The target is a SnoaL-like protein from Actinomycetes: MRDLHDLAHRYVDMWNESDPEVRRMTIAELFAPDVAHYTPMQEVHGQAEMEARVAGSYEKWVRPGTHVFRAVRNATGHHNAVRFNWEMVDIASGKVRNVGFDFVLLDQEGLIKSDHQFVDR

The starting antibody Fv, with heavy (HC) and light (LC) chains each numbered sequentially: VH: QVQLQESGPGLVKPSQTLSLTCSFSGFSMFEGGDVVGWIRQPSGKGLEWLAYINFNDYTHYNPSLKSRLTISKDTSKNQVSLKITSVTAADTAVYFCAREFIIFYGYWGQGTLVTVSS VL: DIQMTQSTSSLSASVGDRVTITCRASQRINKKLAWYQQKPGKAVKLLIYYANFLQSGVPSRFSGSGSGTDYTLTISSLQQEDFATYFCQQAYSLFTTFGQGTKLEIK

Here is the predicted structure of the unmutated complex.
């Protein structure tokens, strides 16, 4: 069984990655080829759409140099399910702006095959 | 204001267990997001990260030392403790505790010297 | 593991000088880099975080820059109280590591 805290850290830090090639590599390492990623507003299927989703979030929140995402370090899991929280942090003040929650299901190889992402205010 | 202070035995004999305590104020470990870590510095040398603990008792250890380290907290007393088993002269150092700011260590104690000597 | 290298172990400088201290990471760390000041018998002080943000209460003569693997700390006009040892730290990985330090001494 993979270290769940490492999984959550790598997952969350993917959203901070500035290099498109590193993003693609990380996505291939973390997600099943047929991953389904859900937010209240979006439904994303497959690694290519996931790349686009991650790139868009990076451009909006991280690239301006105003925010960073971090794992809360509270990952737990059972029966191939993993849940963890993450935070969007304002870099200048150190204040948490958003808290999020992901519930993911892993396939038999330990890759993320589904991911429900919630943003708590 | 955030403050941290380390306390320890000063002198420990080889093979014994080193126990350190970090007492802090200006934040609490039950409010979420707070991480306290331990860092040490041998005389004339650089800083070596040892471990951290968060509000949910999640712990993470320096891989080269993890078999000898135990970090724990007592939230009601605002204390974090570190134990290092089977100490040798290589464990002689100033030991610091520190609280996270974002992903870095923003607030440090003054440090406590521990000498391992027979 | 990510190794942080400060190529200069000590520098001599005079009050009023402009001083630059460098730090190199063994891989890209995406600006997840901090600078710390250490004086004997004192708590370590965070100066710069996320490569170029100034911590509250730190004088504006301190600044940071860099990206990728190469980062610098600059003191624009050195003051008497700035003689200290300076460390960089990467926080890109959960196993955080520090540079070995650069001691800034009075000339």
């Amino acid at each position: 069984m993979r270290d769940l805290h490492d999984l959550a850290h790598r997952y969350v830090d993917m959203w901070n990655e500035s290099d498109p090639e590193v993003r693609r590599m990380t996505i291939a390492e973390l997600f099943a080829p047929d991953v389904a990623h859900y937010t209240p507003m979006q439904e994303v299927h497959g690694q290519a759409e996931m790349e686009a989703r991650v790139a868009g979030s990076y451009e909006k929140w991280v690239r301006p140099g105003t925010h960073v995402f971090r794992a809360v370090r509270n990952a737990t899991g059972h029966h191939n399910a993993v849940r963890f929280n993450w935070e969007m942090v304002d870099i200048a003040s150190g204040k948490v702006r958003n808290v999020g929650f992901d519930f993911v299901l892993l396939d038999q190889e330990g890759l993320i095959k589904s991911d429900h992402q919630f943003v708590d205010r | 204001q955030v403050q941290l202070q380390e306390s320890g035995p000063g002198l420990v004999k080889p093979s014994q267990t080193l126990s350190l305590t970090c007492s802090f104020s200006g934040f609490s470990m039950f409010e979420g997001g707070d991480v306290v870590g331990w860092i040490r510095q041998p005389s004339g040398k650089g800083l070596e990260w040892l471990a951290y603990i968060n509000f949910n008792d999640y712990t993470h250890y320096n891989p080269s030392l993890k078999s000898r380290l135990t970090i724990s907290k007592d939230t009601s007393k605002n204390q974090v403790s570190l134990k290092i088993t089977s100490v040798t002269a290589a464990d002689t150092a100033v030991y610091f505790c520190a609280r996270e700011f974002i992903i870095f260590y923003g607030y440090w104690g003054q440090g406590t010297l521990v000498t391992v000597s027979s | 593991d990510i190794q942080m290298t400060q190529s200069t172990s000590s520098l001599s400088a005079s009050v009023g000088d402009r001083v630059t201290i460098t730090c190199r990471a063994s891989q890209r760390i995406n600006k997840k880099l901090a600078w710390y000041q250490q004086k004997p018998g004192k708590a370590v002080k965070l100066l710069i975080y996320y490569a170029n943000f100034l911590q509250s209460g730190v004088p504006s003569r301190f600044s940071g820059s860099g990206s990728g693997t190469d980062y610098t700390l600059t003191i624009s006009s050195l003051q008497q109280e700035d003689f200290a040892t300076y460390f960089c730290q990467q926080a890109y990985s959960l196993f955080t590591t520090f540079g070995q330090g650069t001691k800034l001494e009075i000339k």

All structures and outcomes here are computed predictions, untested by experiment.

If I introduce HC Glu100Trp and LC Ser93Leu, does binding go down? Glu100 forms a salt bridge with target Arg73, while Ser93 grazes target His9.

Yes, predicted binding drops, and the starting design remains the template, the best design so far. The variant cannot be placed reliably. Trading Arg73's charge partner for a bulky ring is a plausible cause, though neither mutation is tested alone.

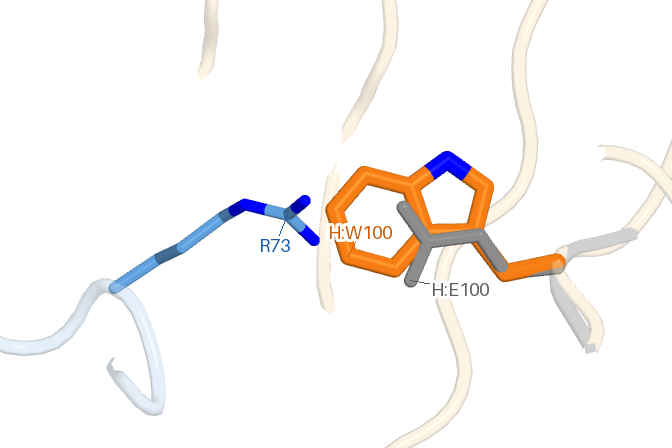
HC Glu100Trp overlaid on the template's pose by target Arg73, with the old side chain gray, the new orange and the target blue. Each close-up shows one of several predicted models, with close polar atoms joined by dashes; a bond that most other predictions lack is treated as absent in the text.

In what direction, if any, would LC Tyr50Leu and LC Phe53Met move binding? Both rings rest on target Ile91, and Phe53 also meets target Ala92.

Downward, in the prediction, so the template stays. No dependable pose emerges, but this patch may favor flat rings over aliphatic side chains.

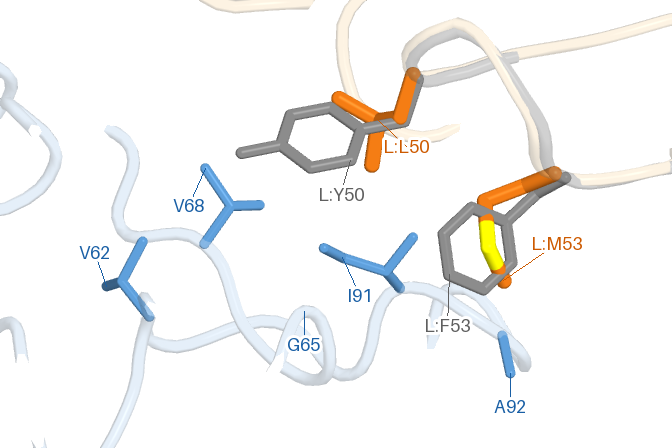
LC Tyr50Leu and Phe53Met overlaid on the template's pose, with target Val62, Gly65, Val68, Ile91 and Ala92.

Is binding impaired by HC Gly32Pro? This CDR-H1 glycine has no steady contact with the target.

Not at all; predicted binding is greatly enhanced, and this becomes the template. Pro32 packs against target Val72 and Glu87, although HC Tyr52 loses its hydrogen bond to target Arg73. Proline probably both adds packing surface and stiffens a loop that glycine leaves flexible.

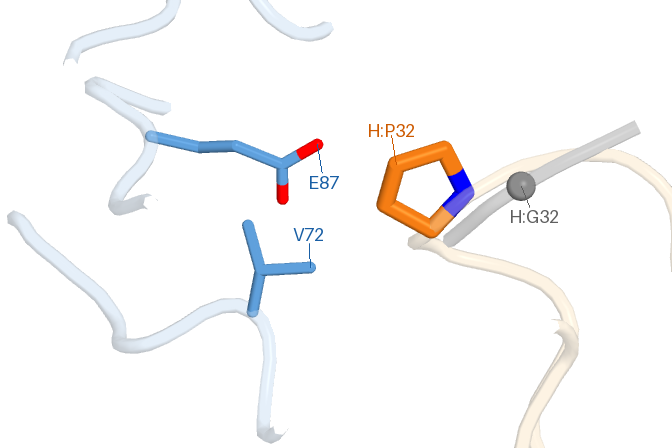
HC Gly32Pro with target Val72 and Glu87.

Quick check on HC Phe101Tyr: gain, loss, or wash? This CDR-H3 ring lies against target loop residues Ser93 and Gly94.

A large predicted loss, so Phe101 stays. The variant has no trustworthy pose. Tyrosine adds only a hydroxyl, which suggests that the ring's tip has no room or no partner for a polar group.

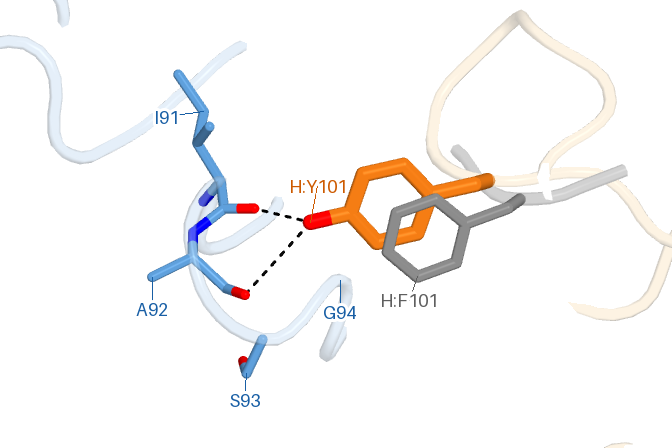
HC Phe101Tyr with target Ile91, Ala92, Ser93 and Gly94.

If I introduce HC Phe30Thr and LC Phe95Ser, does binding go down? Neither ring, in CDR-H1 and CDR-L3 respectively, steadily touches the target.

No, predicted binding goes up, and both mutations join the template. The new residues make no steady contact either, but HC Asn56 now packs against target Asn74. The benefit may come indirectly through loop shape, and cannot be assigned to either mutation.

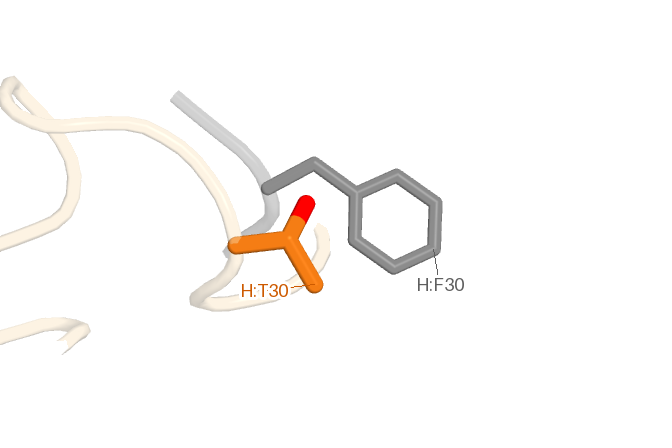
HC Phe30Thr, with no target residue near enough to draw.

Which way, if any, would HC Phe55Met and HC Tyr58Asn move binding? In CDR-H2, Phe55 leans on target Val72, and Tyr58 on target His5 and Arg73.

Neither way; predicted binding stays about level, and the template is kept. Met55 loses steady contact, while Asn58 keeps both partners and adds a hydrogen bond to His5. A loss and a gain may be cancelling.

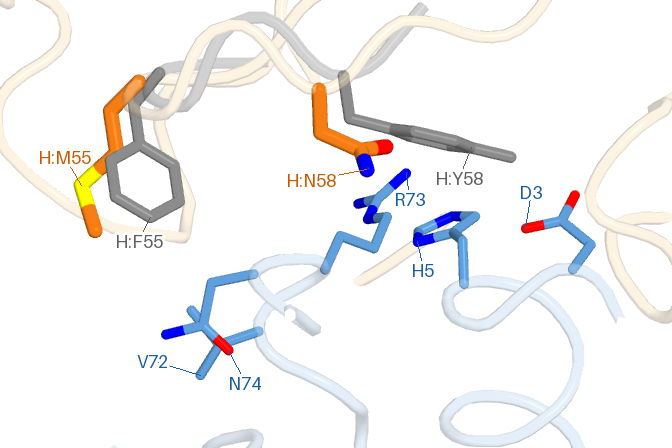
HC Phe55Met and Tyr58Asn with target Asp3, His5, Val72, Arg73 and Asn74.

Is binding impaired by HC Tyr52Leu and LC Tyr49Trp? Tyr52 packs against target Arg73 and, in this template, hydrogen-bonds to it. Framework Tyr49 touches target Ile91 and hydrogen-bonds to the backbone there and at Ala92.

Yes, severely, by prediction, and both tyrosines stay. No convincing pose is found. Each mutation removes a bonding hydroxyl, and tryptophan may crowd the target loop, but their shares are unknown.

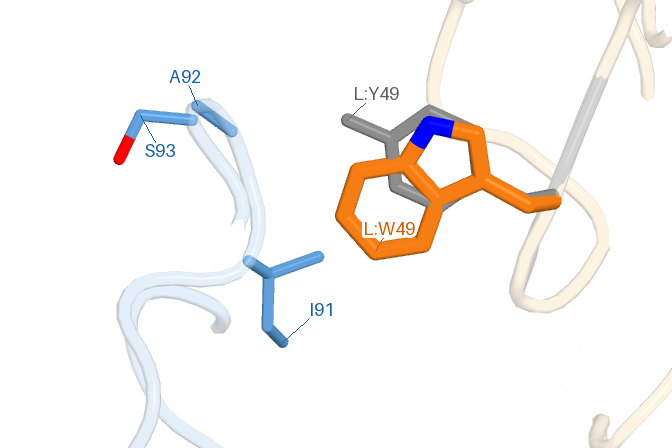
LC Tyr49Trp overlaid on the template's pose, with target Ile91, Ala92 and Ser93.

HC Asn56Gln with HC Phe101Thr: gain, loss, or wash? Asn56 sits against target Asn74, and Phe101 against target Ser93 and Gly94.

A large computed loss, and neither is kept. Gln56 only brushes Asn74, Thr101 has no steady contact, and LC Asn30 loses a hydrogen bond to target Ser18. Threonine is probably too short to replace the ring, though the longer glutamine may contribute.

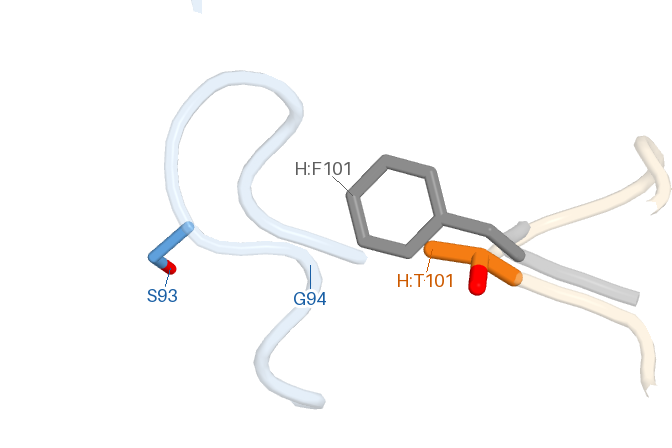
HC Phe101Thr with target Ser93 and Gly94.

So if I introduce HC Pro32Val, does binding go down? In the current template, the proline rests on target Val72.

Yes, predicted binding drops, and proline stays. Valine also reaches Val72, so that contact does not explain the difference. The result supports the idea that proline's backbone constraint matters.

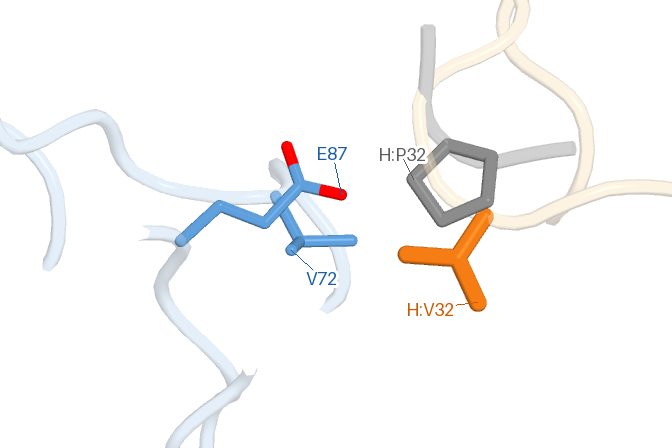
HC Pro32Val with target Val72 and Glu87.

In what direction would LC Asn30Ile and LC Leu94Asn move binding, if at all? Asn30 hydrogen-bonds to target Ser18 and the Asn16 backbone, while Leu94 packs against target His9.

Downward, as modelled, leaving the template unchanged. Ile30 merely grazes target Glu17, Asn94 has no steady contact, and LC Arg28 loses its salt bridge to Glu17. Both swaps look mismatched, putting a nonpolar group at a hydrogen-bonding site and a polar one at a packing site.

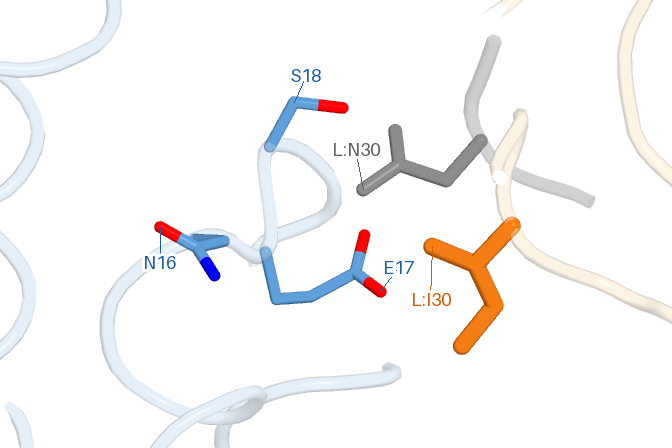
LC Asn30Ile with target Asn16, Glu17 and Ser18.

Is binding impaired by LC Tyr50Val? This CDR-L2 tyrosine now lies against target Val68.

Yes, it is predicted to be impaired, so tyrosine stays. Valine touches target Ile91 instead. Reach may matter here, which would also fit the earlier loss involving leucine.

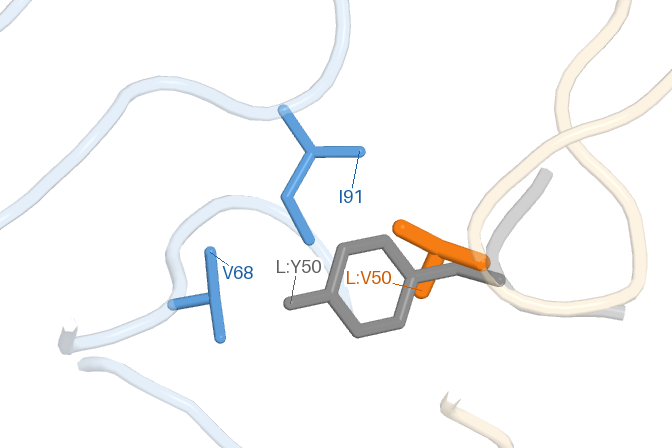
LC Tyr50Val with target Val68 and Ile91.

Quick check on HC Asn56His: gain, loss, or wash? The CDR-H2 asparagine packs against target Asn74.

A predicted loss, and Asn56 remains. Histidine keeps the contact, but LC Asn30 loses its hydrogen bonds to target Asn16 and Ser18. A larger residue here may shift the whole Fv, as the variant carrying glutamine also loses the Ser18 bond.

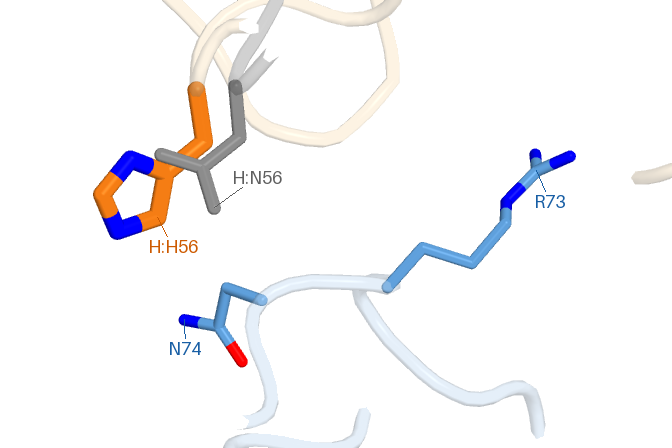
HC Asn56His with target Arg73 and Asn74.

If I introduce LC Lys32Ala, does binding go down? This CDR-L1 lysine forms a salt bridge with Asp13 on a target helix.

No, predicted binding goes up, and alanine enters the template. Ala32 has no steady contact, so the contacts do not explain the gain. Perhaps the bridge fails to repay the cost of immobilizing and desolvating a lysine.

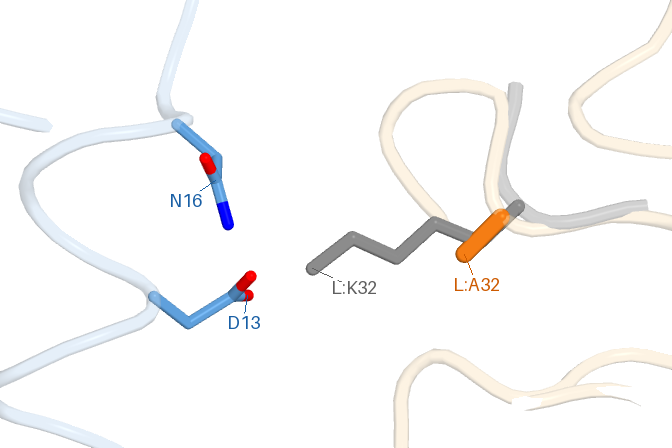
LC Lys32Ala with target Asp13 and Asn16.

Which way, if any, would HC Asn54Glu move binding? This CDR-H2 asparagine hydrogen-bonds to the backbone of target Arg73.

Sharply downward, in the prediction, so the template stands. The variant's placement is uncertain. Glutamate is longer, charged and unable to donate a side-chain hydrogen bond, so it probably fits poorly against this backbone.

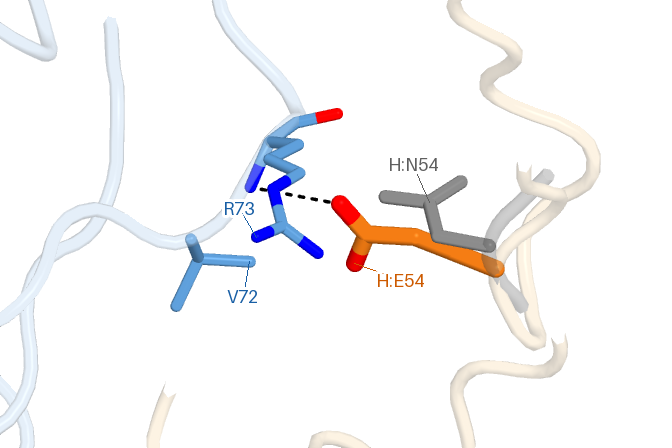
HC Asn54Glu with target Val72 and Arg73.

Is binding impaired by HC Phe101Arg and LC Asn30His? Phe101 covers target Ser93 and Gly94, while Asn30 bonds to target Ser18 and the Asn16 backbone.

Yes, predicted binding is badly impaired, and neither is adopted. There is no reliable pose to inspect. A charged replacement for Phe101 is a likely culprit, given that even tyrosine fares poorly, but histidine could also disrupt the asparagine's bonds.

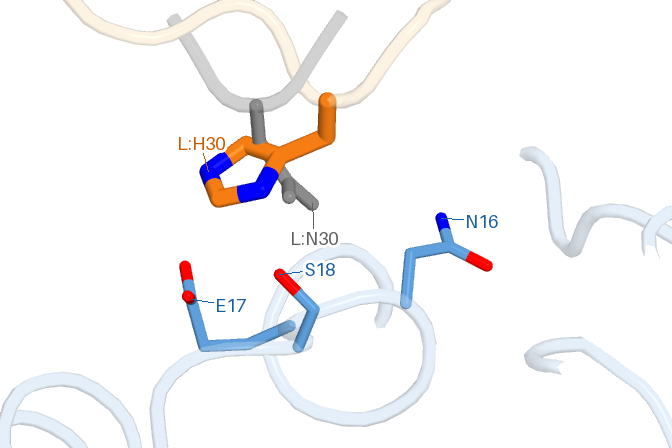
LC Asn30His with target Asn16, Glu17 and Ser18.

HC Met29Phe with HC His60Lys: gain, loss, or wash? Neither original residue, in CDR-H1 and CDR-H2 respectively, holds a steady target contact.

A predicted gain, and both pass into the template. Phe29 has no steady contact, Lys60 just brushes target Asp3 and Asp6, and HC Tyr52 lets go of target Arg73. Lysine may be drawn to that acidic patch, or phenylalanine may brace its own loop; the trial cannot separate them.

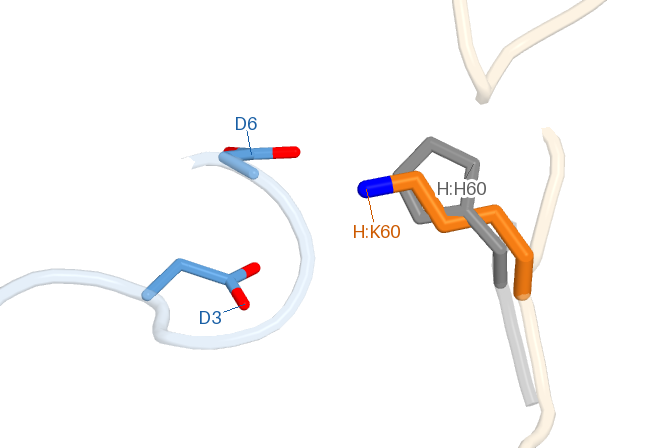
HC His60Lys with target Asp3 and Asp6.

So if I introduce LC Ser93Tyr, does binding go down? This CDR-L3 serine lightly touches target His9.

No, predicted binding holds about steady, and the template is retained. Tyr93 packs against target Arg10, HC Lys60 forms salt bridges with target Asp3 and Asp6, and HC Tyr52 again touches target Arg73. Meanwhile, HC Asn54 loses its bond to the target Val72 backbone, and HC Asn56 and Ile103 lose their packing against target Asn74 and Arg70, respectively. The exchanges appear to offset each other.

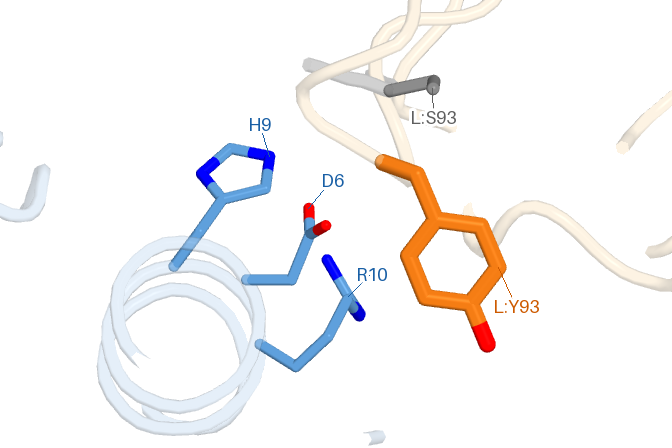
LC Ser93Tyr with target Asp6, His9 and Arg10.

Which design comes out best overall?

It carries HC Met29Phe, Phe30Thr, Gly32Pro and His60Lys with LC Lys32Ala and Phe95Ser, has a confidently modelled interface, and is predicted to bind far better than the start: VH: QVQLQESGPGLVKPSQTLSLTCSFSGFSFTEPGDVVGWIRQPSGKGLEWLAYINFNDYTKYNPSLKSRLTISKDTSKNQVSLKITSVTAADTAVYFCAREFIIFYGYWGQGTLVTVSS VL: DIQMTQSTSSLSASVGDRVTITCRASQRINKALAWYQQKPGKAVKLLIYYANFLQSGVPSRFSGSGSGTDYTLTISSLQQEDFATYFCQQAYSLSTTFGQGTKLEIK

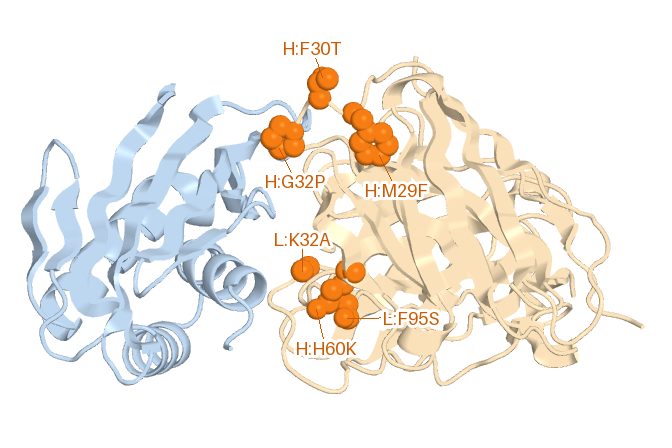
The final complex, with the target pale blue, the binder pale orange and side chains that differ from the start as orange spheres.

What does this target want from a binder?

Judging by single mutations, the predictions favor a rigid proline at HC 32 against target Val72, and phenylalanine at HC 101 over target Ser93 and Gly94. They also favor compact, neutral asparagines at HC 54 and 56 along target Val72 to Asn74, a tyrosine at LC 50 that reaches target Val68, and alanine over lysine at LC 32.

Paired mutations give less direct support for HC Glu100 opposite target Arg73, hydrogen bonding from LC Asn30 and Tyr49, nonpolar packing from LC Phe53 and Leu94, and HC Lys60 near target Asp3 and Asp6. HC Ile102 and Ile103 also sit in the interface around target Arg70, but are never varied.

The predictions disfavor polar or charged replacements at HC 101, glutamate at HC 54, extra bulk at HC 56, smaller aliphatic residues at LC 50, and a looser backbone at HC 32.